User: The target is a decarboxylase from Betaproteobacteria, possibly just one domain of it: MPYYLFKILPDRRMEKLAEHTAFREASSQAKALRREIPQGEDYRVKVIFAPTEDEARFVLSQPRTLEPITGDEW
The starting binder is a nanobody: QVKLEESGGGLVQAGGSLRLSCAASGRTSSISVMGWFRQTPGKERELVAAISLRYGYTHYADSVKGRFTISRDNAKSTVYLQMNSLKPEDTAVYYCAADADFFDFAYWGPGTQVTVSS

Backbone model:
């Protein structure tokens, strides 16, 4: 299952930047890209794994929680 | 804000099995991914397995595919790592981790030792 890197714009547009098979490589590239965001630019770099690019885009387009993950133990 | 606590580590012979548990508490509604990392002395931590809490997508390191299974129980706020067919190379401290923002793992448990003897 690949790791996708996305550029996320404030208007919710998503641009795929890279795809890796290993977490270490994806994490390292994401950190490097975040350091290089020009001052005044308002985008974010996200790492996500999913079976396909379409599913990665779907997950990133959702609120992080639609409902709280709840049970008496949370 | 989030506390993670591992259990289930220990000593096991090669070919054996262990099940690790990680209980999450605190403000867990913002967590989207939990996973297991492991570390041997002198090496960097490596991701072993991860699970999307909401969508159930799983990831495994190549070295553990087919032997380890990650799962979750949302009612108990707990993730599990079932480790089968253990090898001496699996000996490490296993850490539970949770993200603060997609794959930005900010929350860590204290770690649990897994030792696999020949």
């Amino acid at each position: 299952m690949p790791y996708y890197l996305f550029k996320i714009l404030p208007d919710r547009r998503m641009e795929k930047l890279a795809e890796h098979t290993a977490f270490r490589e994806a994490s390292s590239q994401a950190k490097a890209l975040r350091r290089e965001i020009p001052q005044g630019e308002d985008y974010r770099v996200k790492v996500i794994f999913a079976p396909t690019e379409d599913e990665a885009r779907f997950v990133l387009s959702q609120p992080r929680t639609l409902e709280p993950i709840t049970g008496d133990e949370w | 804000q989030v506390k993670l606590e591992e259990s289930g580590g220990g000593l096991v012979q090669a070919g054996g099995s262990l099940r690790l548990s990680c209980a999450a508490s605190g403000r867990t509604s913002s967590i989207s991914v939990m996973g297991w990392f492991r570390q041997t002395p002198g090496k960097e931590r490596e991701l072993v397995a991860a699970i999307s809490l909401r969508y159930g997508y799983t990831h495994y390191a190549d070295s553990v595919k087919g032997r380890f299974t990650i799962s979750r129980d949302n009612a108990k706020s707990t993730v599990y790592l079932q480790m089968n067919s253990l090898k001496p190379e699996d000996t490490a401290v296993y850490y539970c981790a949770a993200d603060a923002d997609f794959f930005d793992f900010a929350y860590w448990g204290p770690g649990t030792q897994v030792t696999v003897s020949s």
Where is the site?

Reply: It spans the target's strands around Y3 and R44 to F49, helical residues including F23, R34 and E55 to L60, and loops including M1 and the tail ending at W74. Numbering runs sequentially along each chain, without an antibody scheme. Every structure and outcome here is a computed prediction, and no binding has been measured. The starting nanobody has no reliable predicted pose.

User: Would R54N with D104N in the binder count as affinity-maturing?

Reply: No, it is predicted to erode affinity. The pair removes a positive charge from CDR2 and a negative one from CDR3. Neither design docks reliably, so contacts cannot explain the loss.

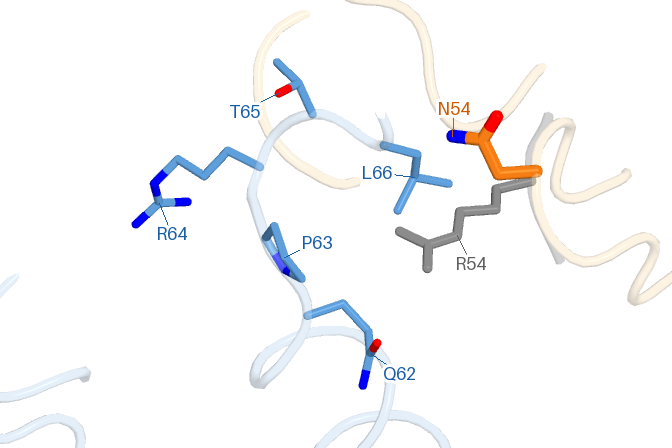
R54N near target Q62 to L66, with the old side chain gray, the new one orange and target residues blue. Throughout, dashed lines are the polar contacts of just the one model drawn; the text goes by what most predictions agree on, which may be fewer bonds.

User: Does S29K with F102Y give the target a stronger partner?

Reply: No, a roughly equivalent one in the prediction. A pose does emerge, with K29 in CDR1 against target W74 and Y102 in CDR3 against target I48, V59, L60 and R64, but the starting design stays.

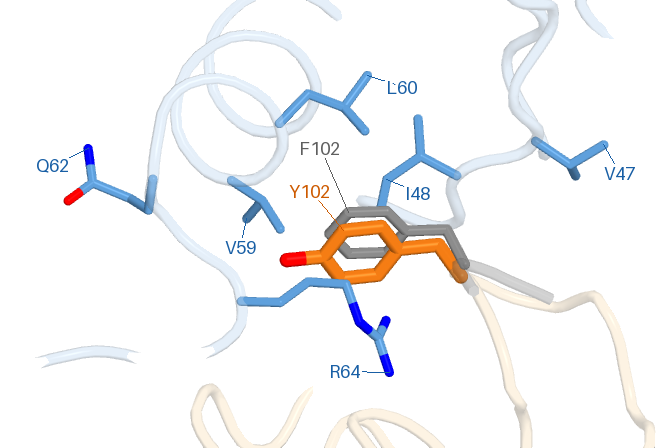
F102Y beside target V47, I48, V59, L60, Q62 and R64.

User: How does the S52I and D99N variant fare?

Reply: It is predicted to fare worse. CDR2 gains a branched hydrophobic group and CDR3 loses a charge, but without a settled pose the cause is unclear.

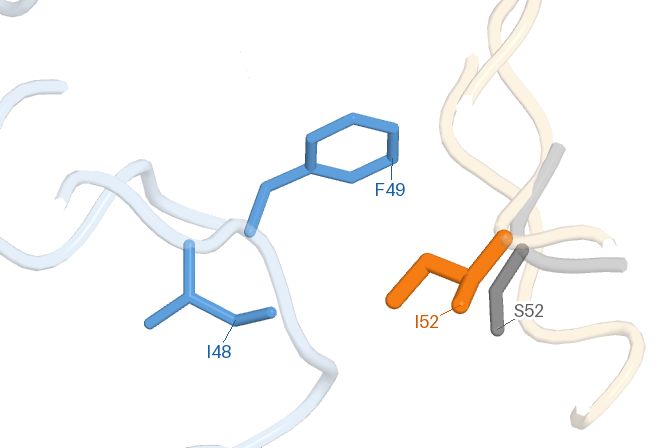
S52I near target I48 and F49.

User: Might T28Y with S30D bind more poorly?

Reply: No, predicted binding is similar. Adding a ring and an acid to CDR1 leaves the placement uncertain.

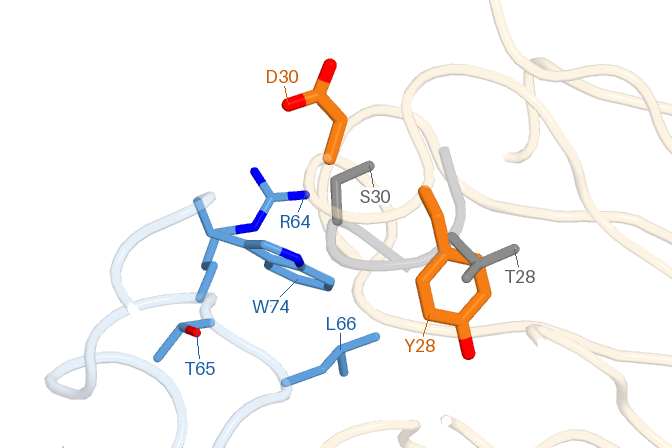
T28Y and S30D near target R64, T65, L66 and W74.

User: Is T28I with F103L harmful or helpful?

Reply: Roughly neutral, as modelled. Aliphatic side chains at these CDR1 and CDR3 positions yield no dependable pose either.

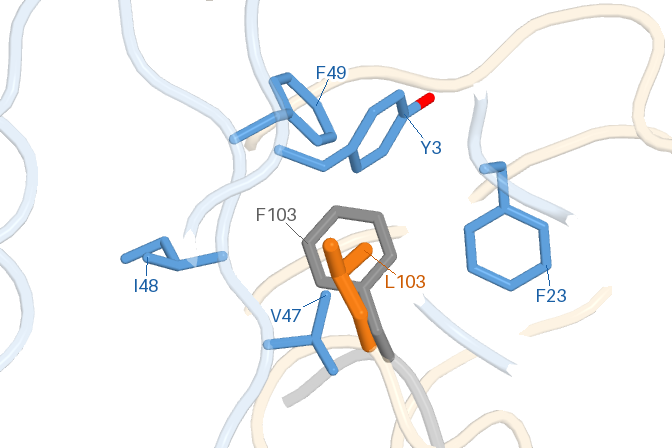
F103L near target Y3, F23 and V47 to F49.

User: What happens to binding with R54A and Y57L?

Reply: It is predicted to deteriorate. CDR2 gives up a charge and an aromatic ring, though there are no trustworthy contacts to compare.

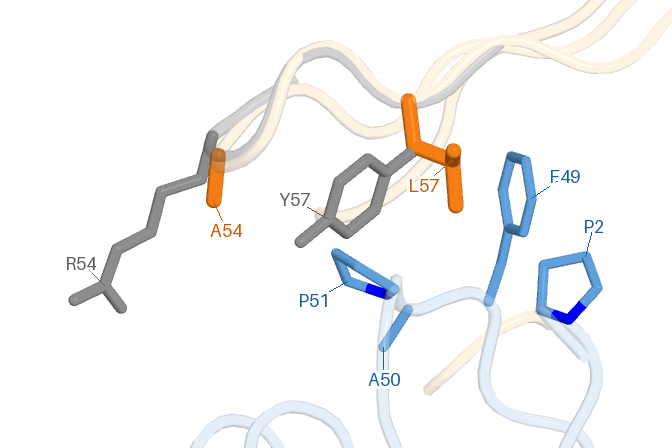
Y57L and R54A near target P2 and F49 to P51, with the old binder laid onto the new pose.

User: Would D99A with D101T mature affinity?

Reply: No, computed affinity falls. Both mutations strip acids from CDR3, and the unresolved docking leaves the reason open. The starting sequence is still the best design so far.

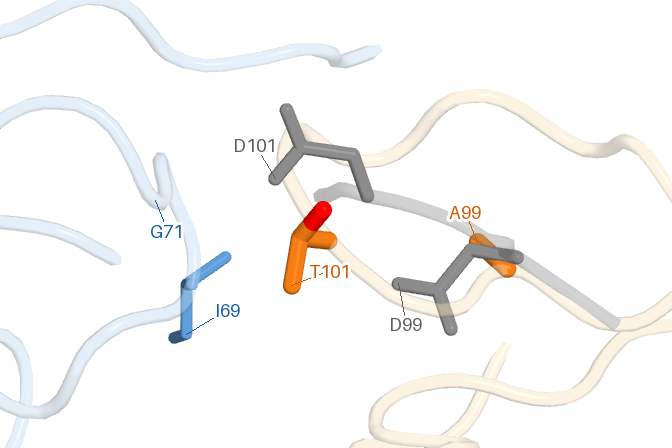
D101T and D99A near target I69 and G71, with the old binder laid onto the new pose.

User: Does S29F with F103E make a stronger partner?

Reply: Yes, a far stronger one in the prediction, and both mutations carry forward. The binder now takes a defined pose. F29 in CDR1 rests on target L66, while E103 in CDR3 forms a salt bridge with target R44, makes a backbone hydrogen bond to R34 and lies against K46.

An acid plausibly suits this basic patch better than phenylalanine or the leucine tried earlier, though F29 may share the credit.

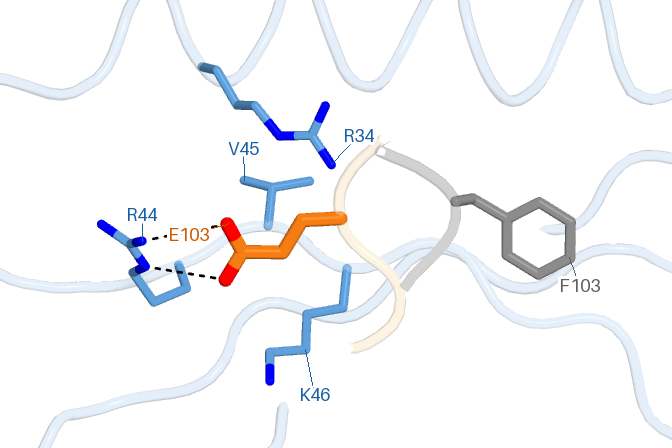
F103E beside target R34 and R44 to K46, with the old binder laid onto the new pose.

User: How does Y57K with D101E fare against the best design so far?

Reply: Far worse, by prediction, and the pose is no longer reliable. In the parent, Y57 in CDR2 touches target M1, F49, A50, P51 and E55, and hydrogen-bonds to E55. D101 in CDR3 holds target K46 through a salt bridge and a backbone hydrogen bond. Lysine lacks the flat ring, and glutamate keeps the charge but reaches further, so either could upset the fit.

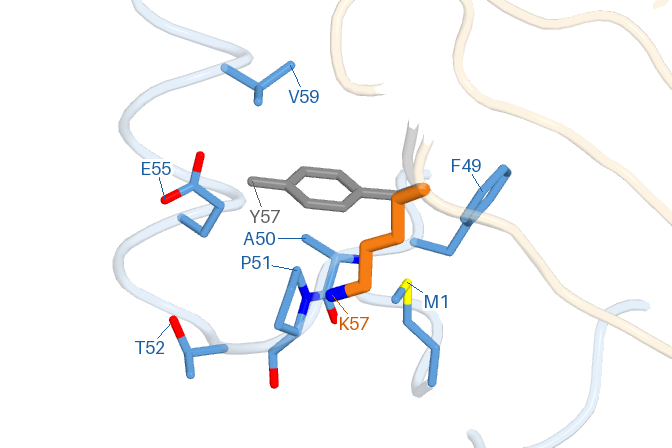
Y57K near target M1, F49 to T52, E55 and V59, with the variant laid onto the earlier design's pose.

User: Might Y57R with H59I bind more poorly?

Reply: Yes, poorer binding is expected, in a different pose. R57 still touches target F49 and hydrogen-bonds to Y3, but loses the tyrosine's other partners. H59, also in CDR2, hydrogen-bonds to the backbone of target M1 and rests on Y3 and F49, whereas I59 meets F23 instead. Isoleucine's side chain cannot hydrogen-bond, which may contribute to the shift.

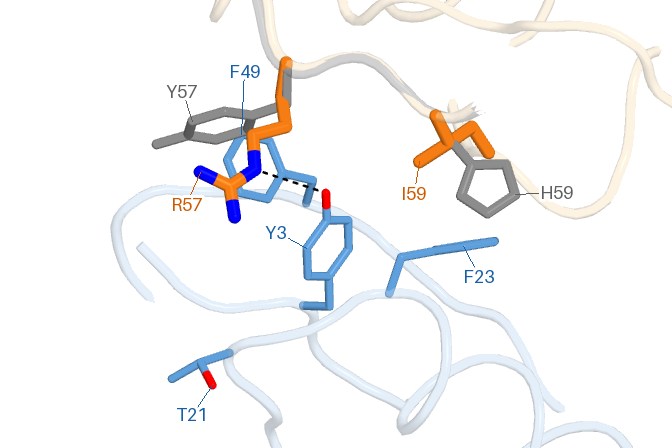
Y57R and H59I near target Y3, T21, F23 and F49, with the old binder laid onto the new pose.

User: Is I31L with F102Y harmful or helpful?

Reply: Helpful, in the prediction, and this becomes the best design so far. Residue 31 in CDR1 has no consistent target contact either way. Like the phenylalanine, Y102 nestles against target K46, I48, V59 and L60 and pairs backbone to backbone with V47. The ring suits this largely hydrophobic surface, but unchanged contacts don't explain the gain. F102Y brought no clear gain alongside S29K, so its share is uncertain.

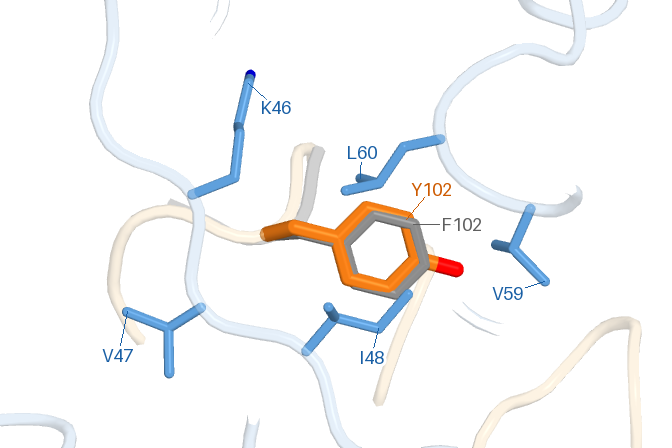
F102Y beside target K46 to I48, V59 and L60.

User: What happens to binding with Y55R and D101G?

Reply: Predicted binding deteriorates sharply, and the docking becomes uncertain. Y55 in CDR2 normally leans on target V59, a nonpolar partner that probably suits a ring better than arginine. Glycine at 101 gives up the salt bridge to target K46 and may loosen CDR3.

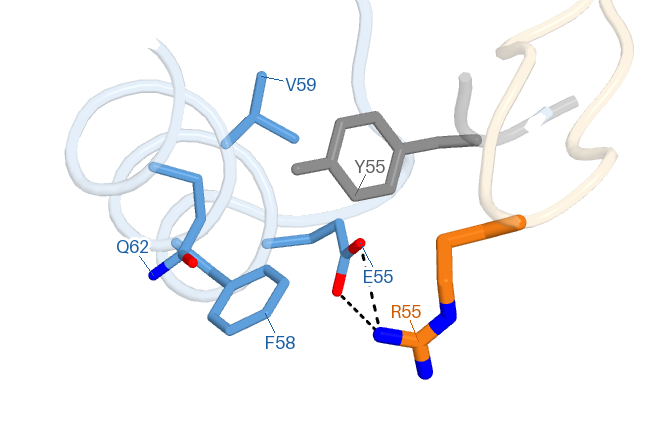
Y55R near target E55, F58, V59 and Q62.

User: Would A50I with L53D be affinity-maturing?

Reply: No, modelled affinity drops steeply. Both positions are in CDR2. I50 touches target F49 as alanine does, while D53 trades leucine's contact with target W74 for a salt bridge to R64. Binder V33 and S52 lose F49, and H59 loses its hydrogen bond to target M1. The bulkier isoleucine may push F49 away from its other partners, or the aspartate may pull the loop aside. The new salt bridge evidently does not compensate.

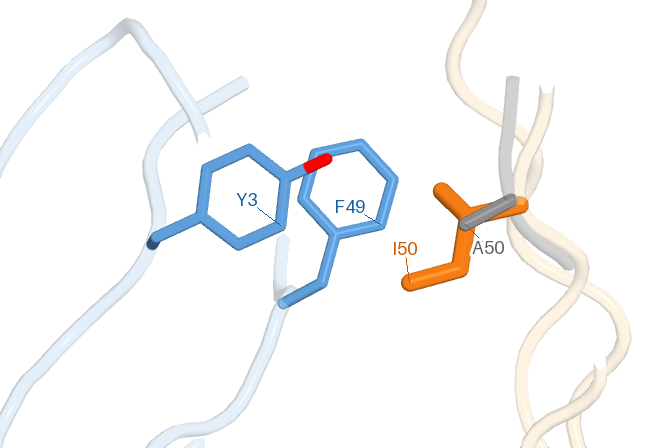
A50I beside target Y3 and F49.

User: Does S30Y with R54H give the target a stronger partner?

Reply: No, a comparable one is predicted, so neither mutation is kept. Residue 30 only grazes target R64 in both forms. R54 hydrogen-bonds to target T65 and forms a salt bridge with E73, whereas H54 rests on I69. Binder Y57 also stops packing against target E55. The arginine's polar contacts thus seem replaceable in this setting.

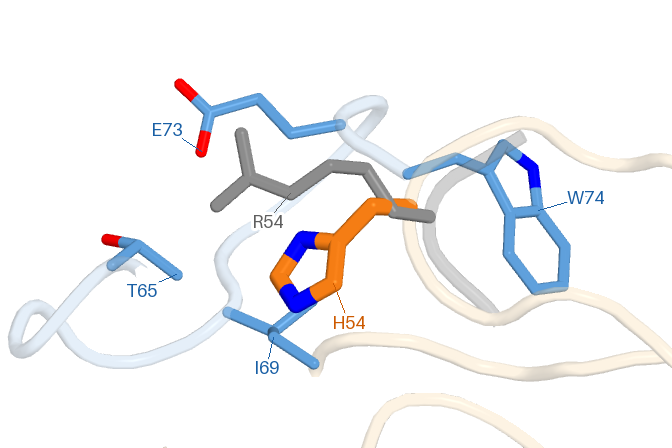
R54H near target T65, I69, E73 and W74.

User: How does the Y57L and Y102R variant fare?

Reply: Far worse in the prediction, with no dependable pose. Leucine cannot supply Y57's hydrogen bond to target E55 or its flat face near F49 and P51. Arginine at 102 brings positive charge to a spot bordered by target I48, V59, L60 and the like-charged K46. Either change could account for the loss.

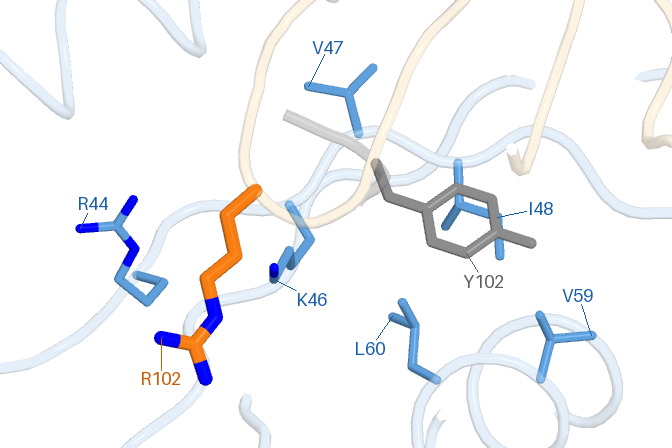
Y102R near target R44, K46 to I48, V59 and L60, with the variant laid onto the earlier design's pose.

User: Might L53M with Y57H bind more poorly?

Reply: Yes, much poorer binding is expected, and the placement again becomes unreliable. Methionine is more flexible than the leucine that meets target W74. Histidine keeps a ring at 57, but may be too short and polar to span target F49, P51 and E55 as tyrosine does.

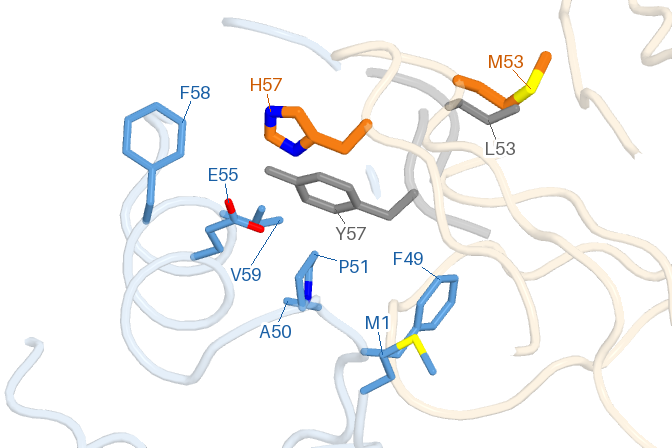
Y57H and L53M near target M1, F49 to P51, E55, F58 and V59.

User: Which design is best overall, and what does this target want?

Reply: The best carries S29F, I31L, F102Y and F103E, and is predicted to bind far better than the start, with a confidently modelled interface: QVKLEESGGGLVQAGGSLRLSCAASGRTFSLSVMGWFRQTPGKERELVAAISLRYGYTHYADSVKGRFTISRDNAKSTVYLQMNSLKPEDTAVYYCAADADYEDFAYWGPGTQVTVSS

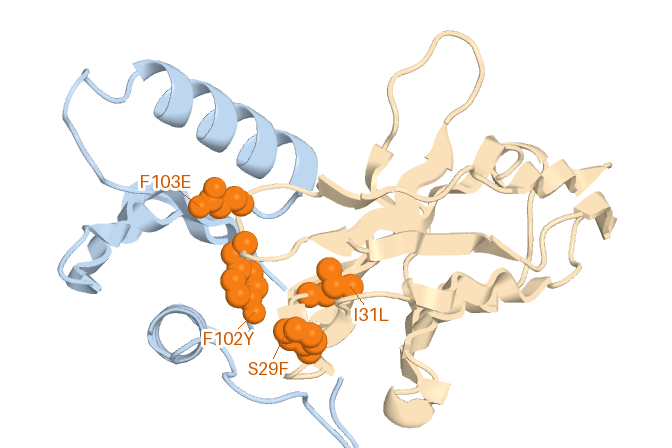
The whole final complex, with the target pale blue, the binder pale orange and side chains that differ from the start as orange spheres.

The predictions favor a CDR3 with an aromatic residue between two acids. Binder D101 pairs with target K46, and E103 with R44 and K46. Between them, Y102 covers target I48, V59 and L60 and bonds to the backbone of V47.

They also favor a close fit around target F49, with small binder residues at V33, A50 and S52 and hydrogen-bonding rings at Y57 and H59. Binder L53 and Y55 offer hydrophobic surfaces to target W74 and V59, while R54 appears more tolerant. Binder F37, L47 and F105 gather around target F23, and framework E44 pairs with target R24, though these positions are untested. F29 and L31 make no steady contact in the final model, so their roles are unclear.

The predictions disfavor replacing binder Y57 or D101, putting arginine at 55 or 102, and combining bulk at 50 with an acid at 53. Because every variant changes two residues, each of these lessons about a single position remains an inference.